Sequence changes in a minibinder against a Pseudoalteromonas TIGR02444 family protein

The target is a TIGR02444 family protein from Pseudoalteromonas.

Target sequence: MLSPDSFWRFACDVYRNTQVQQVLLECQDLHGKNVNLCLLLDYLTTYSIQLTELQVQALAACAADTDKTLLHPYRTTRQQVKKHFDDYPEYATLRKSLLSTELELEKLQQHCLIELVTGFDLERSVQQVSNLELYLPKQLVTRFEYAKT

Starting binder sequence: NDYIDLNKFEPSDSLDDAVDQGKKTLKALKKTEVSEEDEEEYEFVLYQLKRLIAFFIGKSDDEELEQRSSIQLMMSLDGYIEEAYKLIKRYQ

The predicted pose of the binder on its target:
């Protein structure tokens, strides 16, 4: 049920919706939120799993740490290669490799988040609220749910 | 062979596949004449496809796209490919 592969597929299906993309990009750009974590919180809600505030805080810390230590530095490296070495004869091949590896680092972040979730004492829900409400402002949660259909 | 079948659209498995499908779709979309009713949608989708393809092949200095993750970029391209498929089919 909760697996990195299942979560990856769910995340790709939800994110491919261009209306959802716009809401999640606003969450990231204006509110500093991690898109993979938003998608994980939606994923867990679909399985009637209710997280606590402390559990969401632990996930947010994991997402922020992997962003800081892995994804942001790697993106910066890709950007510097483009800026200073786009005349390198094999640049096109190098750029494709950098972007593809960045995608694998995204999958690694998702794996780390799922590993953390599997260590939680999870509660099946008598649920009134989405797990997203523990991470996002209410207005953004409403827009996210509306964008999904 | 410019055949496009919406029932056969599948999410890309790699960035290379996404870019290749994007280029083919862009070529087909440019050949599609749309009514005034759909012109705004057409121009927006056309713009997004051109923008994302140029970014992936390294021919763009788009600062907004440089801040996006690879999953965000790949899924955005797939999303606009799918939107283009819908427009093309509407006018076949």
């Amino acid at each position: 049920m909760l697996s990195p592969d299942s979560f990856w597929r769910f995340a790709c299906d939800v994110y491919r919706n261009t209306q959802v993309q716009q809401v999640l990009l606003e969450c990231q750009d204006l509110h500093g939120k991690n898109v993979n974590l938003c998608l994980l919180l939606d994923y867990l809600t679909t399985y009637s799993i209710q997280l606590t505030e402390l559990q969401v805080q632990a996930l947010a810390a994991c997402a922020a740490d992997t962003d800081k230590t892995l994804l942001h530095p790697y993106r910066t490296t890709r950007q510097q290669v483009k800026k200073h070495f786009d005349d390198y004869p094999e640049y096109a091949t190098l750029r494709k490799s950098l972007l593809s590896t960045e995608l694998e680092l995204e999958k690694l972040q998702q794996h780390c988040l799922i590993e953390l979730v599997t260590g939680f004492d999870l509660e099946r829900s008598v649920q009134q609220v989405s797990n997203l409400e523990l991470y996002l402002p209410k207005q953004l949660v409403t827009r996210f749910e509306y964008a999904k259909t | 062979n410019d055949y496009i079948d919406l029932n056969k659209f599948e999410p890309s498995d790699s960035l290379d596949d996404a870019v290749d499908q994007g280029k083919k779709t862009l070529k087909a979309l440019k050949k599609t004449e749309v009514s005034e009713e759909d012109e705004e949608e057409y121009e927006f989708v056309l713009y997004q496809l051109k923008r994302l393809i140029a970014f992936f092949i390294g021919k763009s200095d788009d600062e907004e796209l440089e801040q996006r993750s690879s999953i965000q970029l790949m899924m955005s391209l797939d999303g606009y490919i799918e939107e283009a498929y819908k427009l093309i089919k509407r006018y076949q």

All structures and outcomes here are computed rather than measured, and may not reflect real binding.

The first design changes S to H at position 70 and Q to N at position 72, both in binder helix 4. As long as this pair is included, the binder is predicted to underperform the parent sequence, meaning the best sequence so far. H70 still lies against target L99, E102 and L103 but loses the serine's hydrogen bond to E102. The shorter N72 stays on target Y15, meets V35 and bonds to N36 instead of Q28. Either change could be responsible, and neither is kept.

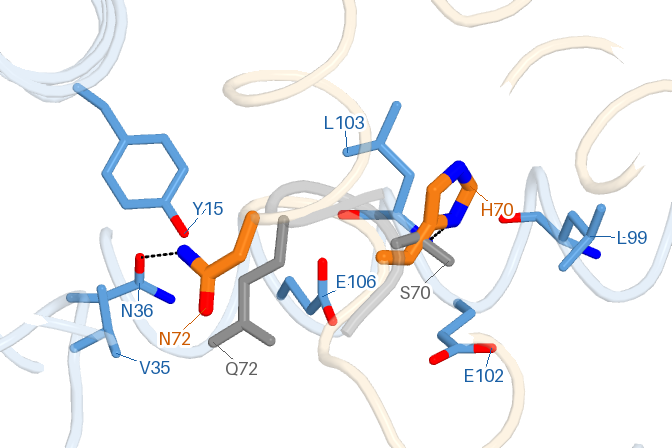
S to H at position 70 and Q to N at position 72, with old side chains gray, new ones orange, and target Y15, V35, N36, L99, E102, L103 and E106 blue. These views use one predicted model apiece and draw its polar contacts as dashes; the text counts only contacts that most of the models share.

Changing G to Q at position 79, in helix 4, is expected to leave the binder about as able to bind the target. The glycine only grazes target R16 and T18, whereas glutamine rests against R16 and hydrogen bonds to T18 and Q21. Binder Y80 meanwhile loses its contact with target T18, which may offset the additions. The glycine stays.

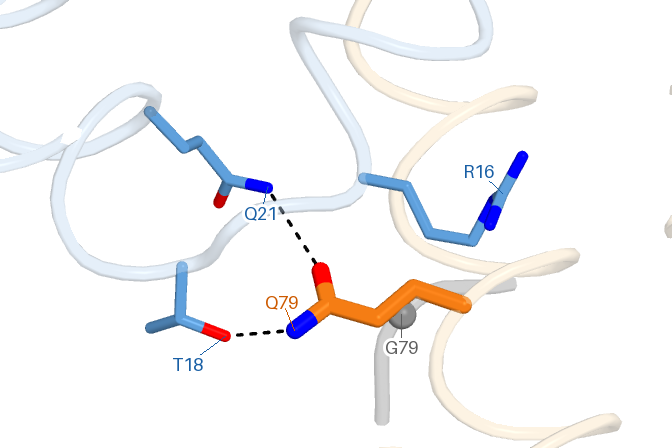
G to Q at position 79, with target R16, T18 and Q21.

With F to L at position 56, in helix 2, the modelled interface binds better. The phenylalanine makes only glancing contact with target R95 and L99, while L56 forms a backbone hydrogen bond to R95. The smaller side chain may let the main chain settle against the target. This design becomes the parent sequence.

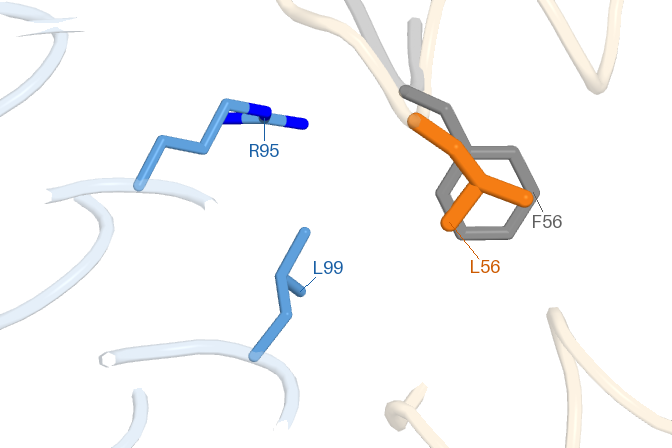
F to L at position 56, with target R95 and L99.

As long as it carries E to Y at position 66, in helix 3, the binder is predicted to fall short of the parent sequence. The glutamate has a salt bridge to target K82, plus packing and a backbone hydrogen bond with target Q79. Tyrosine only lies against K82. Binder F55 and M75 gain contacts, but binder S60 and D61 lose their links to target K82, and binder L56 loses its bond to target R95. The bulky ring seems to unsettle this polar patch, and the change is dropped.

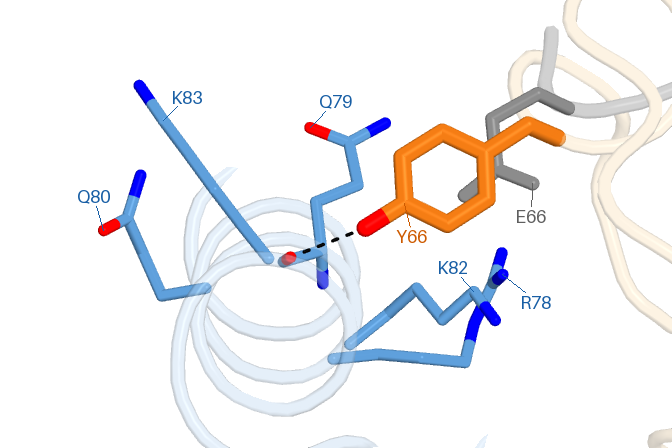
E to Y at position 66, with target R78, Q79, Q80, K82 and K83.

The design with F to Y at position 55, in helix 2, is expected to bind the target about as well as the parent sequence. Both residues make a backbone hydrogen bond to target R95, and the added hydroxyl finds no partner on the target. Binder S60 loses its backbone bond to target K82 at no evident cost. F55 is retained.

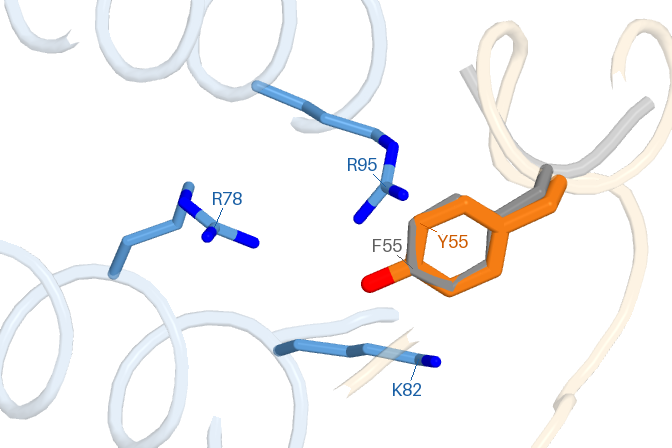
F to Y at position 55, with target R78, K82 and R95.

For I to F at position 71, in helix 4, the interface is predicted to bind more strongly. Isoleucine sits against target W8, L103 and E106. Phenylalanine keeps W8 and the backbone hydrogen bond to E106, and trades the other packing for target A11, C12, Y15 and L39. The larger ring probably fills this mostly nonpolar pocket more completely. Elsewhere, binder M75 gains a backbone bond to target Q21, and binder E83 touches and bonds to target T18. F71 joins L56 in the parent sequence.

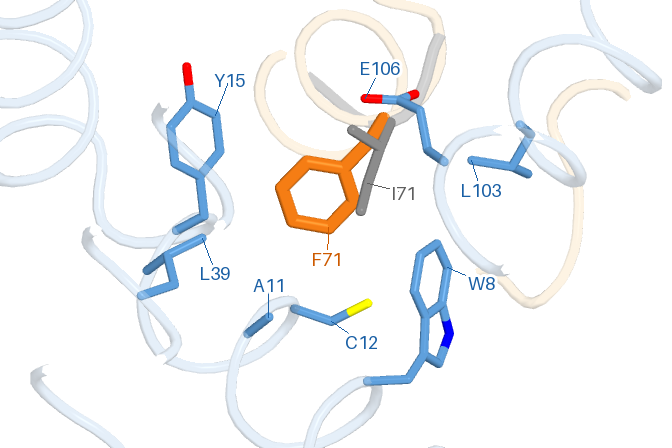
I to F at position 71, with target W8, A11, C12, Y15, L39, L103 and E106.

With S to Q at loop position 60 and S to G at position 70 both included, the binder is expected to underperform the parent sequence. Q60 gives up the backbone bond to target K82 and finds no lasting replacement. S70 nestles against target E102 and L103 and bonds to L99, E102 and E106, but glycine retains only the backbone bond to E106. Lost packing and glycine's flexibility within a helix are plausible causes, although the two changes are not separated. Both are discarded.

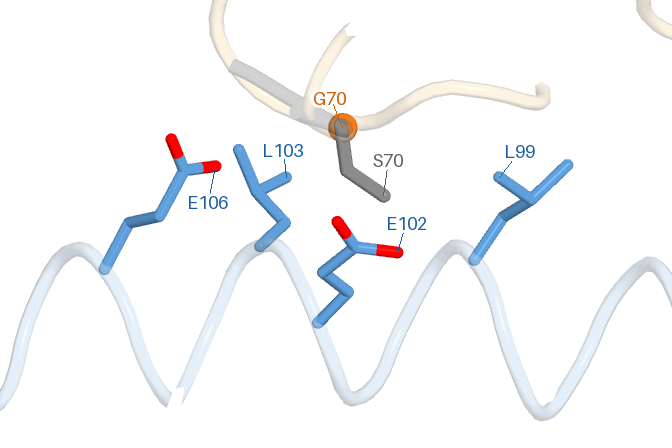
S to G at position 70, with target L99, E102, L103 and E106.

Changing F to Y at position 71 is predicted to leave the binder less able to bind the target. The ring remains against target W8, A11, C12 and Y15, adds packing with L103 and E106, and gains hydrogen bonds to the backbone of A11 and C12, but it loses L39. Those bonds may not repay the cost of stripping water from a hydroxyl and fitting it into a nonpolar pocket. F71 stays.

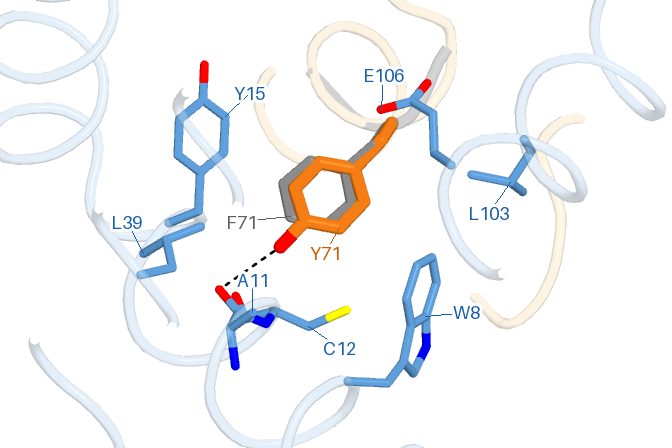
F to Y at position 71, with target W8, A11, C12, Y15, L39, L103 and E106.

For Q to I at position 72 together with E to L at position 83, both in helix 4, the computed interface binds worse. I72 keeps target Y15 and adds L25, but cannot make the glutamine's hydrogen bond to target Q28. Likewise, L83 still touches target T18 but no longer bonds to it. Each change removes a polar interaction, so this design alone cannot assign the cost. Neither is carried forward.

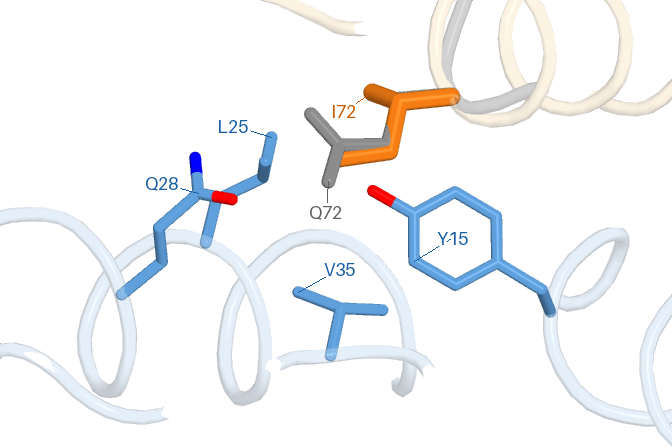
Q to I at position 72, with target Y15, L25, Q28 and V35.

When Q to I at position 72 is included on its own, the binder is again predicted to trail the parent sequence. The bond to target Q28 once more gives way to packing against L25, and binder E83 loses its hold on target T18 despite being unchanged. The position appears to suit a long polar side chain that can lie along target Y15 and still reach Q28. Q72 is kept.

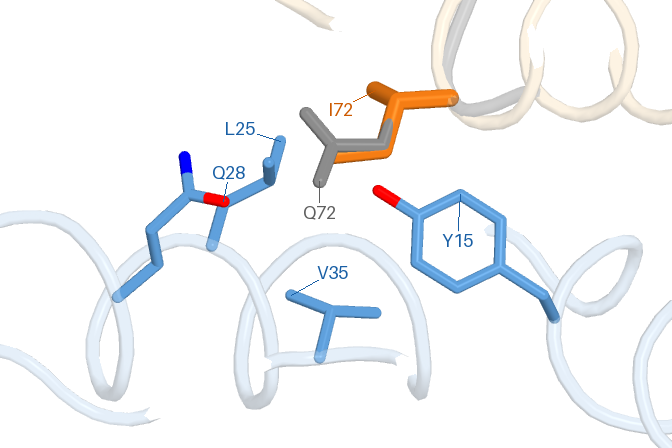
Q to I at position 72, beside target Y15, L25, Q28 and V35.

Changing Y to Q at position 80, in helix 4, is expected to leave the binder similarly able to bind. The tyrosine leans on target T18, which the glutamine scarcely reaches, and binder E83 also loses its contacts with T18. This suggests that T18 contributes little, and that the cost of isoleucine at binder position 72 arises locally. The parent sequence is unchanged.

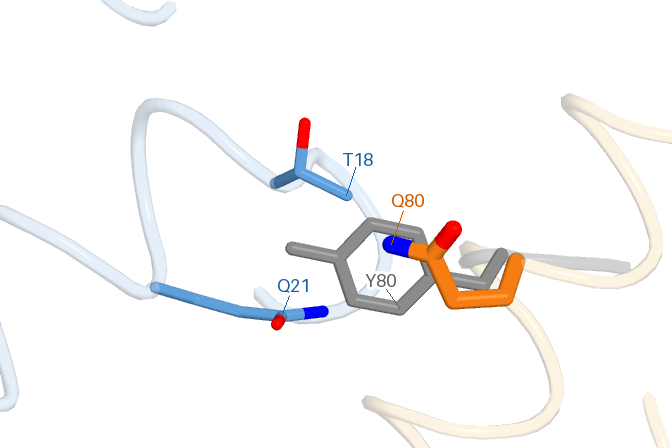
Y to Q at position 80, with target T18 and Q21.

For M to V at position 75 combined with S to G at position 76, both in helix 4, the modelled interface binds better. V75 keeps the methionine's packing with target C12 and Y15 and adds R16, while losing a backbone bond to Q21. G76 gives up the serine's bond to target Q21 and only skims the surface. Smaller side chains may let the helix seat more snugly, but neither change can be credited alone. Both enter the parent sequence.

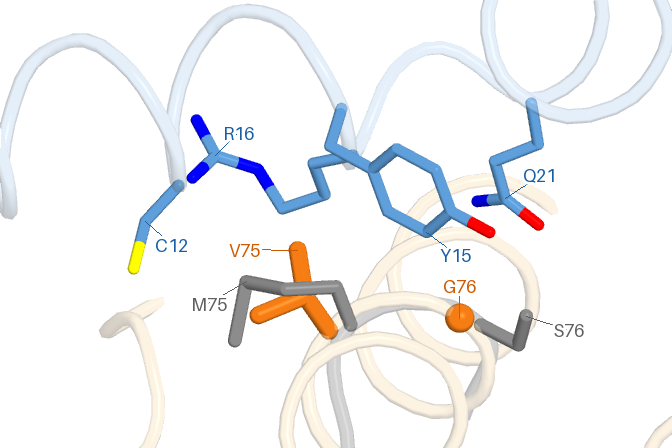
M to V at position 75 and S to G at position 76, with target C12, Y15, R16 and Q21.

As long as A to V at position 18, in helix 1, is the only change, predicted binding tracks the parent sequence closely. Neither residue makes lasting contact with the target. A new contact between binder P11 and target R16 brings no clear benefit, and the alanine stays.

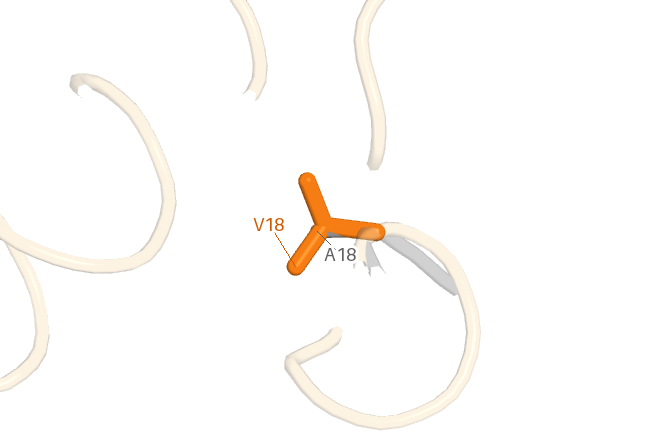
A to V at position 18, with no target residue near enough to be drawn.

Changing S to A at position 70 is expected to leave the binder about as able to bind the target. Alanine loses the hydroxyl's bonds to target L99 and E102, but preserves the packing with E102 and L103 and the backbone bonds to E102 and E106. A compact side chain that packs here seems to matter more than the hydroxyl, which also fits the designs containing histidine and glycine. S70 is retained.

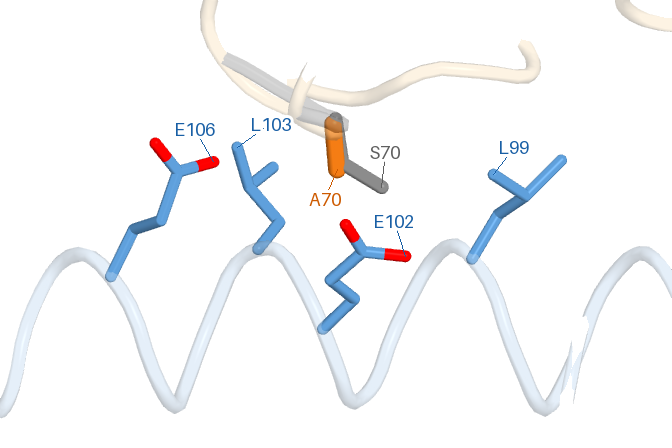
S to A at position 70, with target L99, E102, L103 and E106.

For E to L at position 66, the interface is predicted to bind much as before. Leucine loses the salt bridges that the glutamate makes to target R78 and K82 in this parent sequence, but keeps the backbone bond to target Q79. Binder G58 takes over from S60 in bonding to target K82. The charge therefore looks dispensable, and tyrosine's cost more likely comes from its bulk and the contacts it displaces. The change is not adopted.

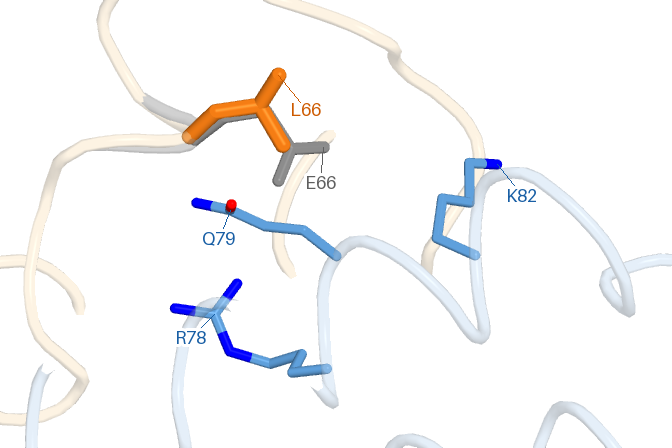
E to L at position 66, with target R78, Q79 and K82.

The best design overall carries F to L at position 56, I to F at position 71, M to V at position 75 and S to G at position 76. It is predicted to bind far better than the starting sequence, and its interface is modelled with confidence.

Final binder sequence: NDYIDLNKFEPSDSLDDAVDQGKKTLKALKKTEVSEEDEEEYEFVLYQLKRLIAFLIGKSDDEELEQRSSFQLMVGLDGYIEEAYKLIKRYQ

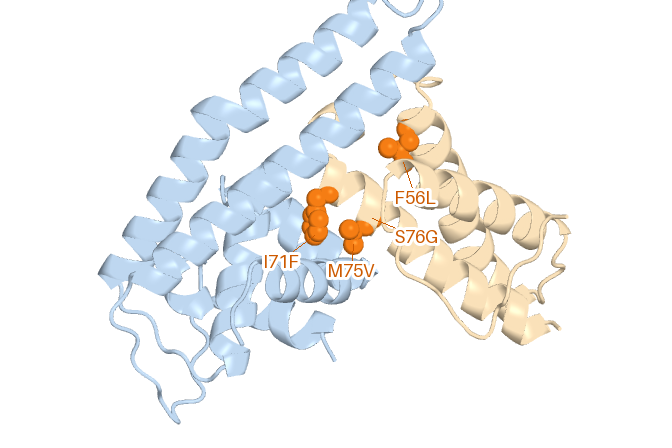
The final complex, with the target pale blue, the binder pale orange and the side chains that differ from the start as orange spheres.

The predictions favor a binder anchored by helix 4. Position 71 does best with phenylalanine, a nonpolar ring in the pocket formed by target W8, A11, C12, Y15 and L39. Beside it, position 70 suits serine or alanine against target E102 and L103, and position 72 suits glutamine reaching target Q28. Valine at 75 and glycine at 76 are favored as a pair near target Y15. Outside this helix, leucine is preferred to phenylalanine at 56, where a backbone bond forms to target R95, and position 66 accepts glutamate or leucine.

The predictions argue against tyrosine at binder positions 66 or 71 and isoleucine at 72. Histidine or glycine at 70 and asparagine at 72 are also suspect, though they appear only in paired changes. Extra hydrogen bonds around target T18 and Q21 offer little expected gain, so the fit of helix 4 around the nonpolar pocket deserves priority.